Exploring mutations in a minibinder for a heme-binding protein

The target is a heme-binding protein from Oceanospirillaceae: MTTAAIQQTVAATESAIQLCMAAMEQAKSLQIQICVCVVDLAGEPLAAIRMNGAPLISPEVARKKAFTAVSFGKPTLDWQTNLANRQNVLLGLQSEPNFTFLGGGLPIKVNDTVVGAIGVSGGNEQQDIECATHAIQSVFHNN

The starting design is a 69-residue minibinder: DEDISLNAYRDGDKLTFEFITEDDTFILTVPKPSPEMIKKVAELIIKWLAPGYEVEMDGNKIKIRRKKR

The two are predicted to dock like this:
């Protein structure tokens, strides 16, 4: 895939589906069942997968992780460190219905430019991050 | 492998794909579908998960068959 095509079509439906399937490949390797949501720059879902057996809450949590990651342009896990000394910000953000600081949301970046985000939920926090990371690495190639 | 089921249907404004094999079961949802999207998405799923097969449309039905060598 060309670099220009990814940047200009940002999480195009085809790329979003590839990301979902790559995340699921990693989930199968980890023997977990996940949900994945890929969003565009507006935080709108482009594609989502629910594996059979994924926890009931996981589709919504995956969506929140993707939304948060694209909104702020950084991994959702980064918020846990970022908010350790900013309790007022944490309290304000916790009331936002689409916000989560749970790890597993990653921005999709091309040359430091956010083009969308992926969110994964269904395993533990490390497993969710690993699935999201694998998905981006598998689909995003600059050759 | 040989027992692959891929079904597509609309659920409101979303296009939903159900992929079932003995080893894999998942639902993929695509909001904002385009008219050509059923075949394109089916082809992408099969290319990724069952590359020895190809997709053919019979109206709105997805047919999956082994590639000839």
């Amino acid at each position: 895939m060309t670099t220009a095509a990814i940047q200009q079509t940002v999480a195009a439906t085809e790329s979003a589906i590839q990301l979902c399937m790559a995340a699921m490949e990693q989930a199968k390797s980890l023997q977990i069942q996940i949900c994945v949501c890929v969003v565009d720059l507006a935080g709108e879902p482009l594609a989502a997968i629910r594996m059979n057996g994924a926890p009931l809450i996981s589709p919504e949590v995956a969506r929140k992780k993707a939304f948060t990651a694209v909104s702020f342009g950084k991994p959702t896990l980064d918020w846990q460190t970022n908010l350790a000394n900013r309790q007022n910000v944490l309290l304000g953000l916790q009331s936002e219905p689409n916000f989560t600081f749970l790890g597993g949301g990653l921005p999709i970046k091309v040359n430091d430019t956010v083009v969308g985000a992926i969110g994964v939920s269904g395993g533990n926090e490390q497993q969710d991050i690993e699935c999201a990371t694998h998905a981006i690495q598998s689909v995003f190639h600059n050759n | 492998d040989e027992d692959i089921s891929l079904n597509a249907y609309r659920d409101g404004d979303k296009l939903t794909f159900e992929f079932i094999t003995e080893d894999d079961t998942f639902i993929l949802t695509v909001p904002k579908p385009s008219p050509e999207m059923i075949k394109k998405v089916a082809e992408l799923i099969i290319k990724w998960l069952a590359p020895g097969y190809e997709v053919e449309m019979d109206g709105n039905k997805i047919k999956i068959r082994r590639k000839k060598r």

The site combines a target strand, L46 to M51, and its neighboring loops with a helical face running from T13 to K28. The binder's third strand pairs with the target strand, with backbone hydrogen bonds from binder T25, I27 and T29 to target N52, R50 and A48. The binder's first helix lies against target I17, M21 and nearby polar residues.

Every structure and effect on binding here comes from computation, not experiment. All mutations are in the binder, and each mutant is made from and compared with the template, the best design so far.

1. Binder P31, in the loop just past the pairing strand, rests against target P45 and L46. Should we expect P31F to leave binding intact or change it? The prediction is a change for the better, and this mutant becomes the template. F31 also reaches target A47 and A48 and forms a backbone hydrogen bond with L46, although a few contacts elsewhere lapse. Replacing proline frees a backbone NH, which probably extends the pairing while the ring covers more nonpolar surface.

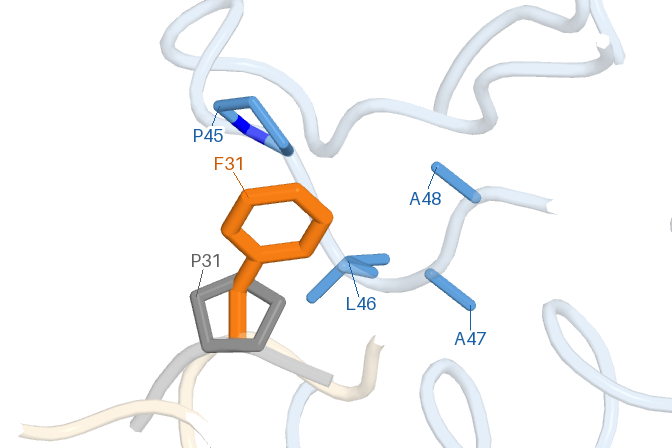
P31F beside target P45, L46, A47 and A48, with the old side chain gray, the new one orange and target residues blue. The close-ups each come from a single predicted structure, whose polar contacts are dashed; the discussion ignores those that don't recur across predictions.

2. Binder T29 pairs with target A48 through its backbone. Does the T29W mutant bind more tightly than the template in the model? No, about as tightly, so the template stays. W29 keeps the hydrogen bond and lies against target A48, I49 and R50. The extra contact brings no evident gain, suggesting that the backbone does the useful work here.

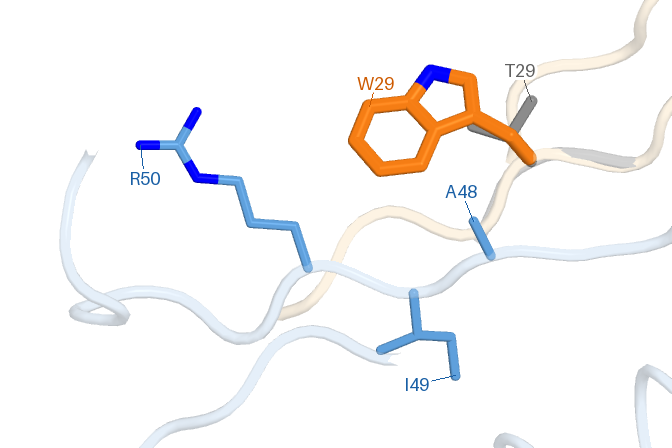
T29W with target A48, I49 and R50.

3. Binder I45, in the helix, only grazes target M21. Is I45F predicted to enhance affinity, reduce it or be neutral? It reduces predicted affinity sharply and is dropped. F45 makes fuller contact with target M21, so the contacts do not explain the loss. Perhaps the rigid ring crowds the space between the binder's helix and sheet.

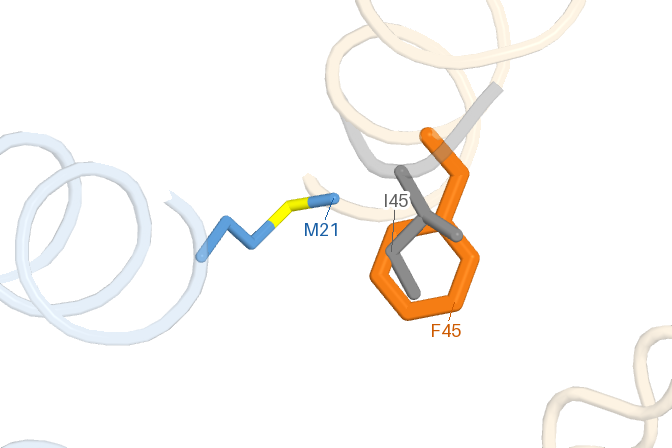
I45F with target M21.

4. Binder L28, on the pairing strand, touches target I49. Would you expect L28F to alter binding? Predicted binding changes for the worse, and L28 stays. F28 touches both I49 and M21 on the target, and binder I45 closes in on M21 too. Here again, added bulk near M21 may fit poorly even as it adds contact.

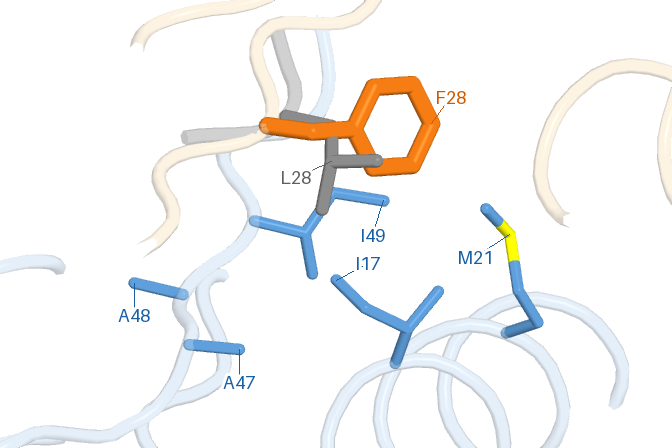
L28F among target I17, M21, A47, A48 and I49.

5. Binder F31 covers target P45 through A48 and hydrogen-bonds to the L46 backbone. Is the F31L mutant predicted to bind more tightly than the template? No, much less tightly, so F31 remains. L31 keeps the hydrogen bond, but its side chain reaches only target P45. The backbone bond thus seems insufficient without the ring's broad coverage.

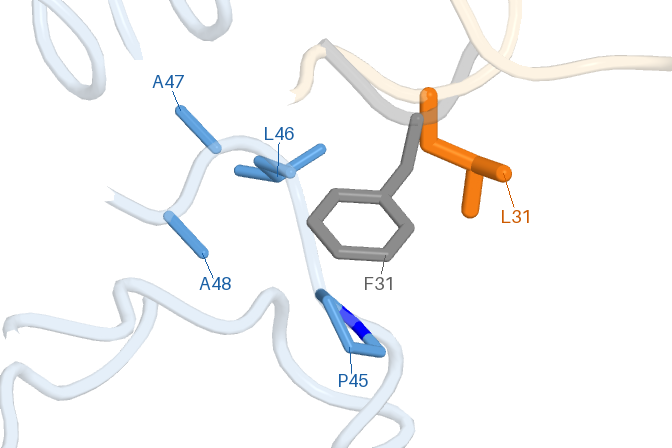
F31L with target P45, L46, A47 and A48.

6. Binder T29 bonds to the backbone of target A48, while binder F31 spans target P45 through A48. How would you classify T29R combined with F31L? The pair is strongly affinity-reducing in the model and is discarded. Both backbone bonds survive, but R29 adds no contact and L31 rests only on target P45. F31L alone also fares much worse, so the missing ring is probably explanation enough.

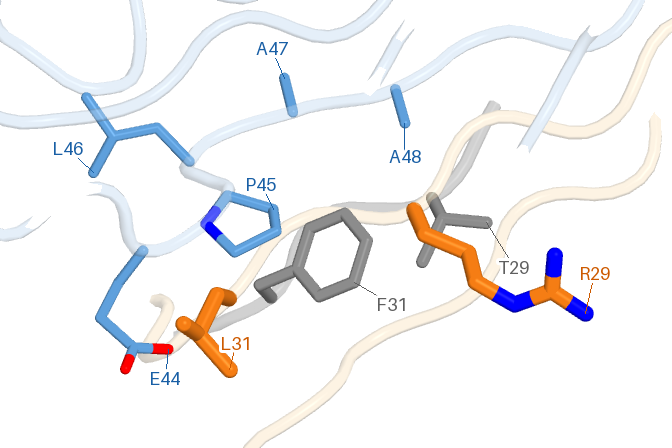
F31L and T29R with target E44, P45, L46, A47 and A48.

7. Binder M37, early in the helix, leans on target T13. Should we expect M37Y to preserve binding or shift it? Predicted binding stays essentially intact, and the template is unchanged. Y37 meets the same threonine, suggesting that this edge of the site accepts a flexible chain or a ring.

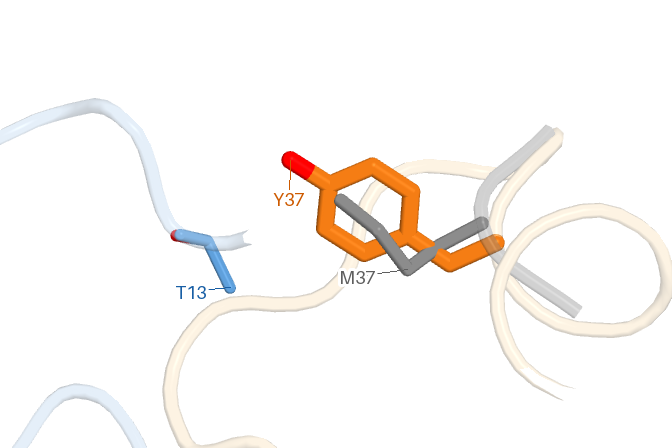
M37Y with target T13.

8. Binder F26, on the strand, touches target M24 and I49, and binder K40, in the helix, forms a salt bridge with target E14. Do F26L and K40R together tighten modelled binding? No, it stays about level, and neither is kept. L26 holds both contacts and adds target M51, while R40 preserves the salt bridge. The binder's helix gains some contacts, but binder D24 loses its salt bridge to target K28. Each mutation conserves nonpolar character or charge, which may explain the tolerance.

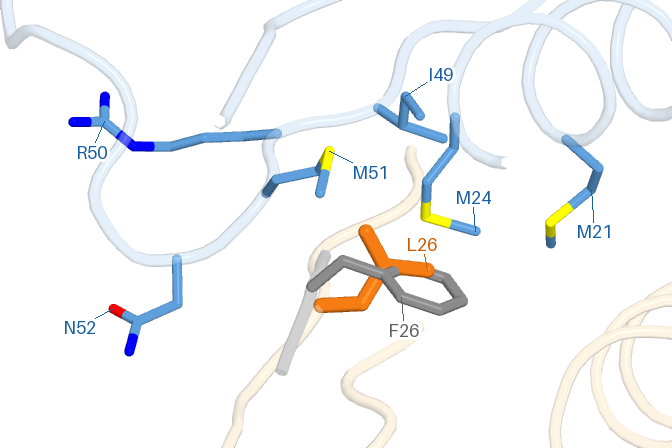
F26L with target M21, M24, I49, R50, M51 and N52.

9. With binder F26 still against target M24 and I49, where does F26V fall: enhancing, reducing or neutral? It is roughly neutral for predicted affinity and is not adopted. V26 reaches the same residues, and binder L28, L44 and I45 gain contact with the target helix. Position 26 apparently has no need of an aromatic ring.

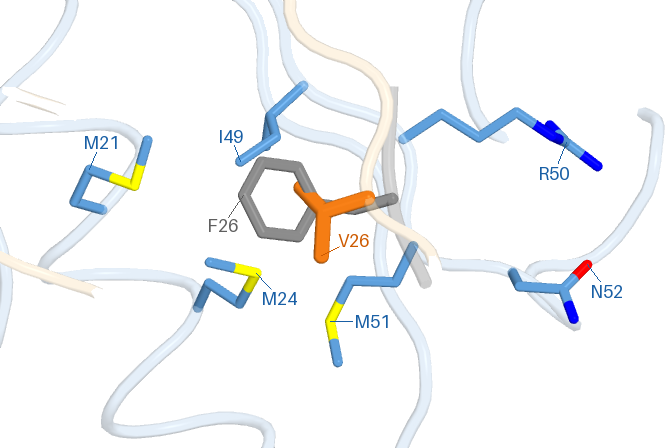
F26V with target M21, M24, I49, R50, M51 and N52.

10. Binder L44, in the helix, sits against target I17 and Q18. Will L44M leave binding as it is or change it? The model predicts a change for the better, making this the new template. M44 keeps those contacts and extends to target E14. Its longer, unbranched side chain probably adapts more easily to I17 and the carbon stems of the polar residues around it.

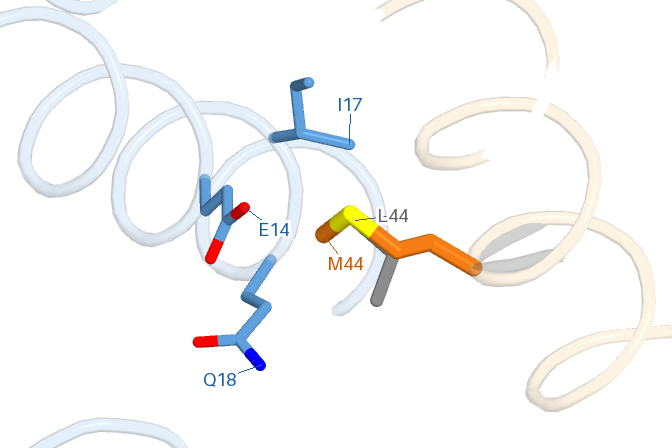
L44M with target E14, I17 and Q18.

11. Binder K32, in the loop, touches target T9 and forms a salt bridge with target D40. Does the K32V mutant bind more tightly in the model? No, less tightly, so lysine stays. V32 makes no lasting contact with the target, and binder F31 slips off target A47 and A48, though other residues pick up T9. The charge pair may both attract the target and help seat the neighboring ring.

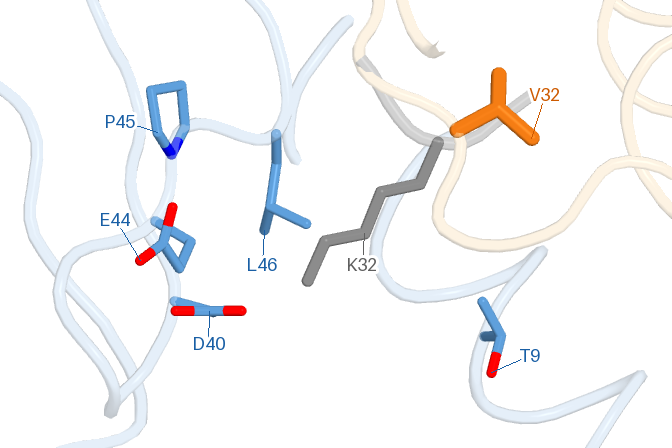
K32V with target T9, D40, E44, P45 and L46.

12. Binder I27, in the middle of the strand, pairs with the backbone of target R50. Is I27P enhancing, reducing or neutral for affinity? The predicted reduction is large, and the mutant is set aside. P27 touches R50 and retains a backbone bond to it, but binder K32 loses its salt bridge and binder T25 its side-chain contact with target N52. Proline lacks an NH to donate and restricts the backbone, so it likely distorts the pairing.

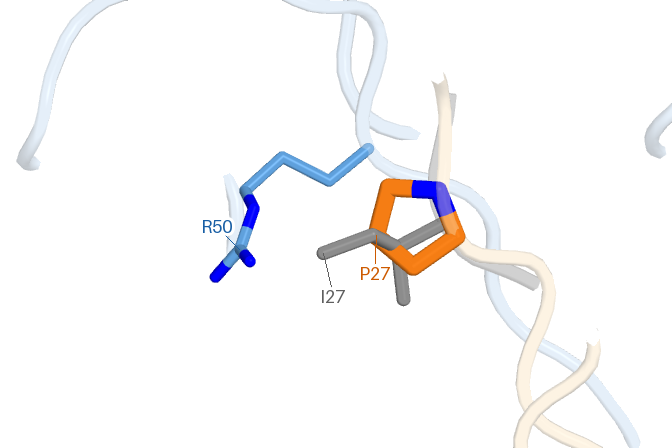
I27P with target R50.

13. Binder F31 still spans target P45 through A48, and the template now carries M44. Should we expect F31L to leave binding intact in this setting? Predicted binding changes for the worse, and F31 is retained. L31 again keeps only the P45 contact and the L46 backbone bond. Binder K32 also loses target D40, and binder M44 loses target Q18, hinting that the ring steadies other parts of the interface.

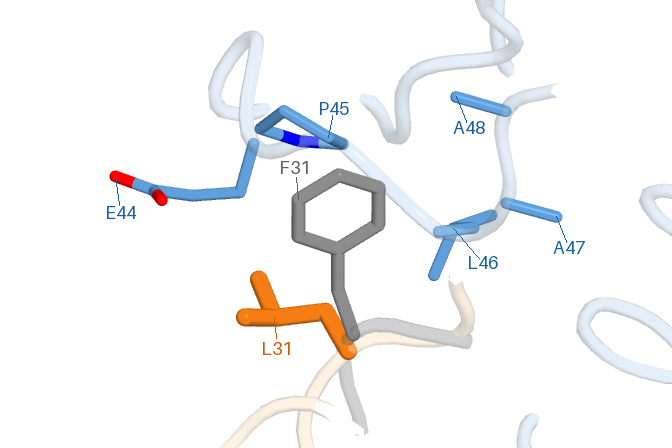
F31L with target E44, P45, L46, A47 and A48.

14. Binder I27 meets target R50 through its backbone. Is the I27V mutant predicted to bind more tightly than the template? No, about equally, and I27 stays. V27 makes the same hydrogen bond. Unlike proline, valine keeps the NH and shares isoleucine's preference for strands, which is probably what matters.

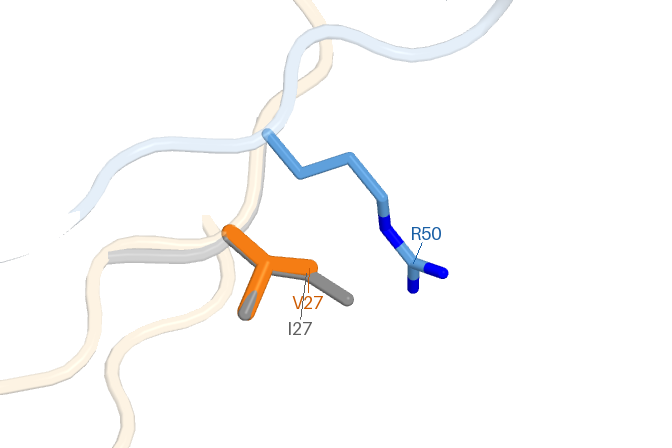
I27V with target R50.

15. Binder T29 remains hydrogen-bonded to the backbone of target A48. Which category fits T29I? It is approximately affinity-neutral by prediction, so the template stands. I29 keeps that bond and adds nothing. As with tryptophan, the result suggests that the threonine hydroxyl is dispensable.

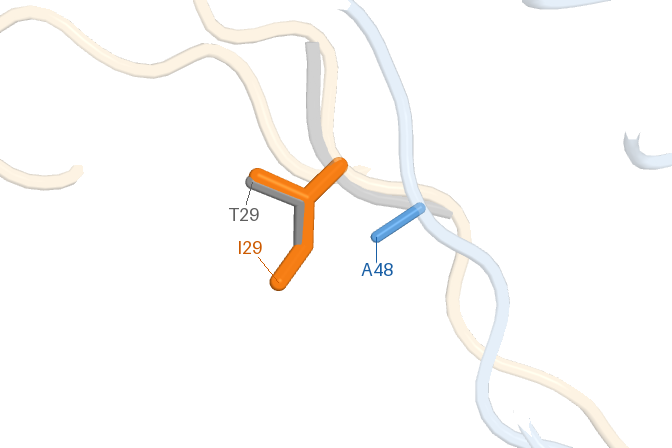
T29I with target A48.

16. Binder T25 touches target N52 and pairs with its backbone, while binder W48, in the helix, lies on target Q18, M21 and A22. Would you expect T25D with W48R to preserve binding or change it? The prediction is a change for the better, and both enter the template. D25 adds a further hydrogen bond to target N52. R48 gives up Q18 and A22, keeps M21, and lies along target E25, forming a salt bridge with it. Binder F26 also gains target M51. Better polar pairing is a plausible cause, but neither mutation is tested alone, so the credit cannot be assigned.

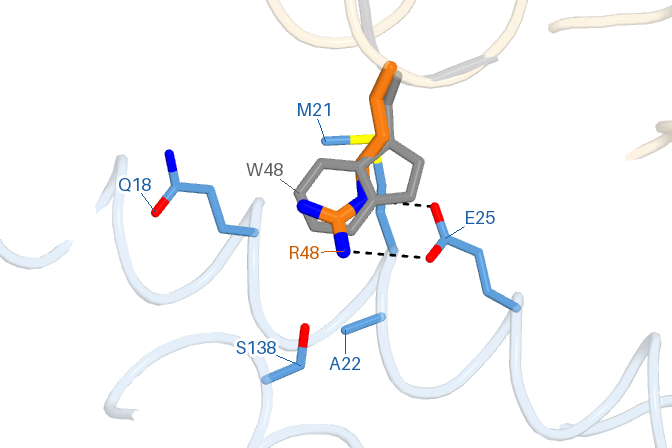
W48R with target Q18, M21, A22, E25 and S138.

The best design overall carries T25D, P31F, L44M and W48R. It has a confidently modelled interface and is predicted to bind far better than the starting design.

Its sequence is: DEDISLNAYRDGDKLTFEFITEDDDFILTVFKPSPEMIKKVAEMIIKRLAPGYEVEMDGNKIKIRRKKR

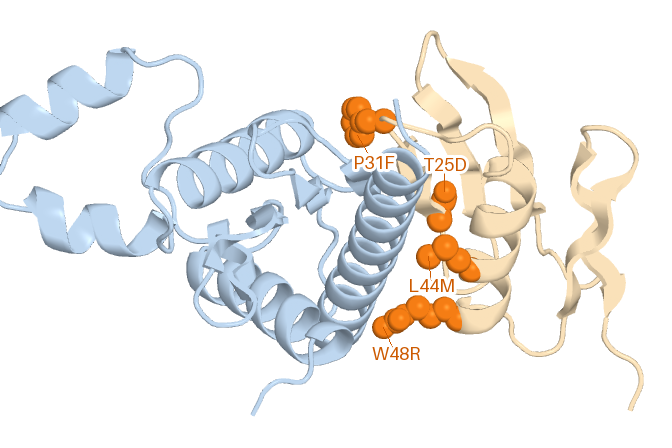
The final complex, with the target pale blue, the binder pale orange and side chains that differ from the start as orange spheres.

What does this target want from a binder? The predictions favor an unbroken strand whose backbone, at binder positions 25, 27, 29 and 31, pairs with target N52, R50, A48 and L46. They favor phenylalanine at 31 to cover target P45 through A48, followed by lysine at 32 to meet target D40. On the binder's helix, they favor flexible methionine at 44 against target E14, I17 and Q18, with a positive charge at 40 retained opposite E14. Aspartate at 25 and arginine at 48, facing target N52 and E25, are favored as a pair.

There is latitude among nonpolar side chains at binder position 26, and for the alternatives tried at 29 and 37, as well as valine at 27. The predictions argue against proline at 27, leucine at 31, valine at 32, and phenylalanine at 28 or 45, where more contact with target M21 comes with weaker modelled binding.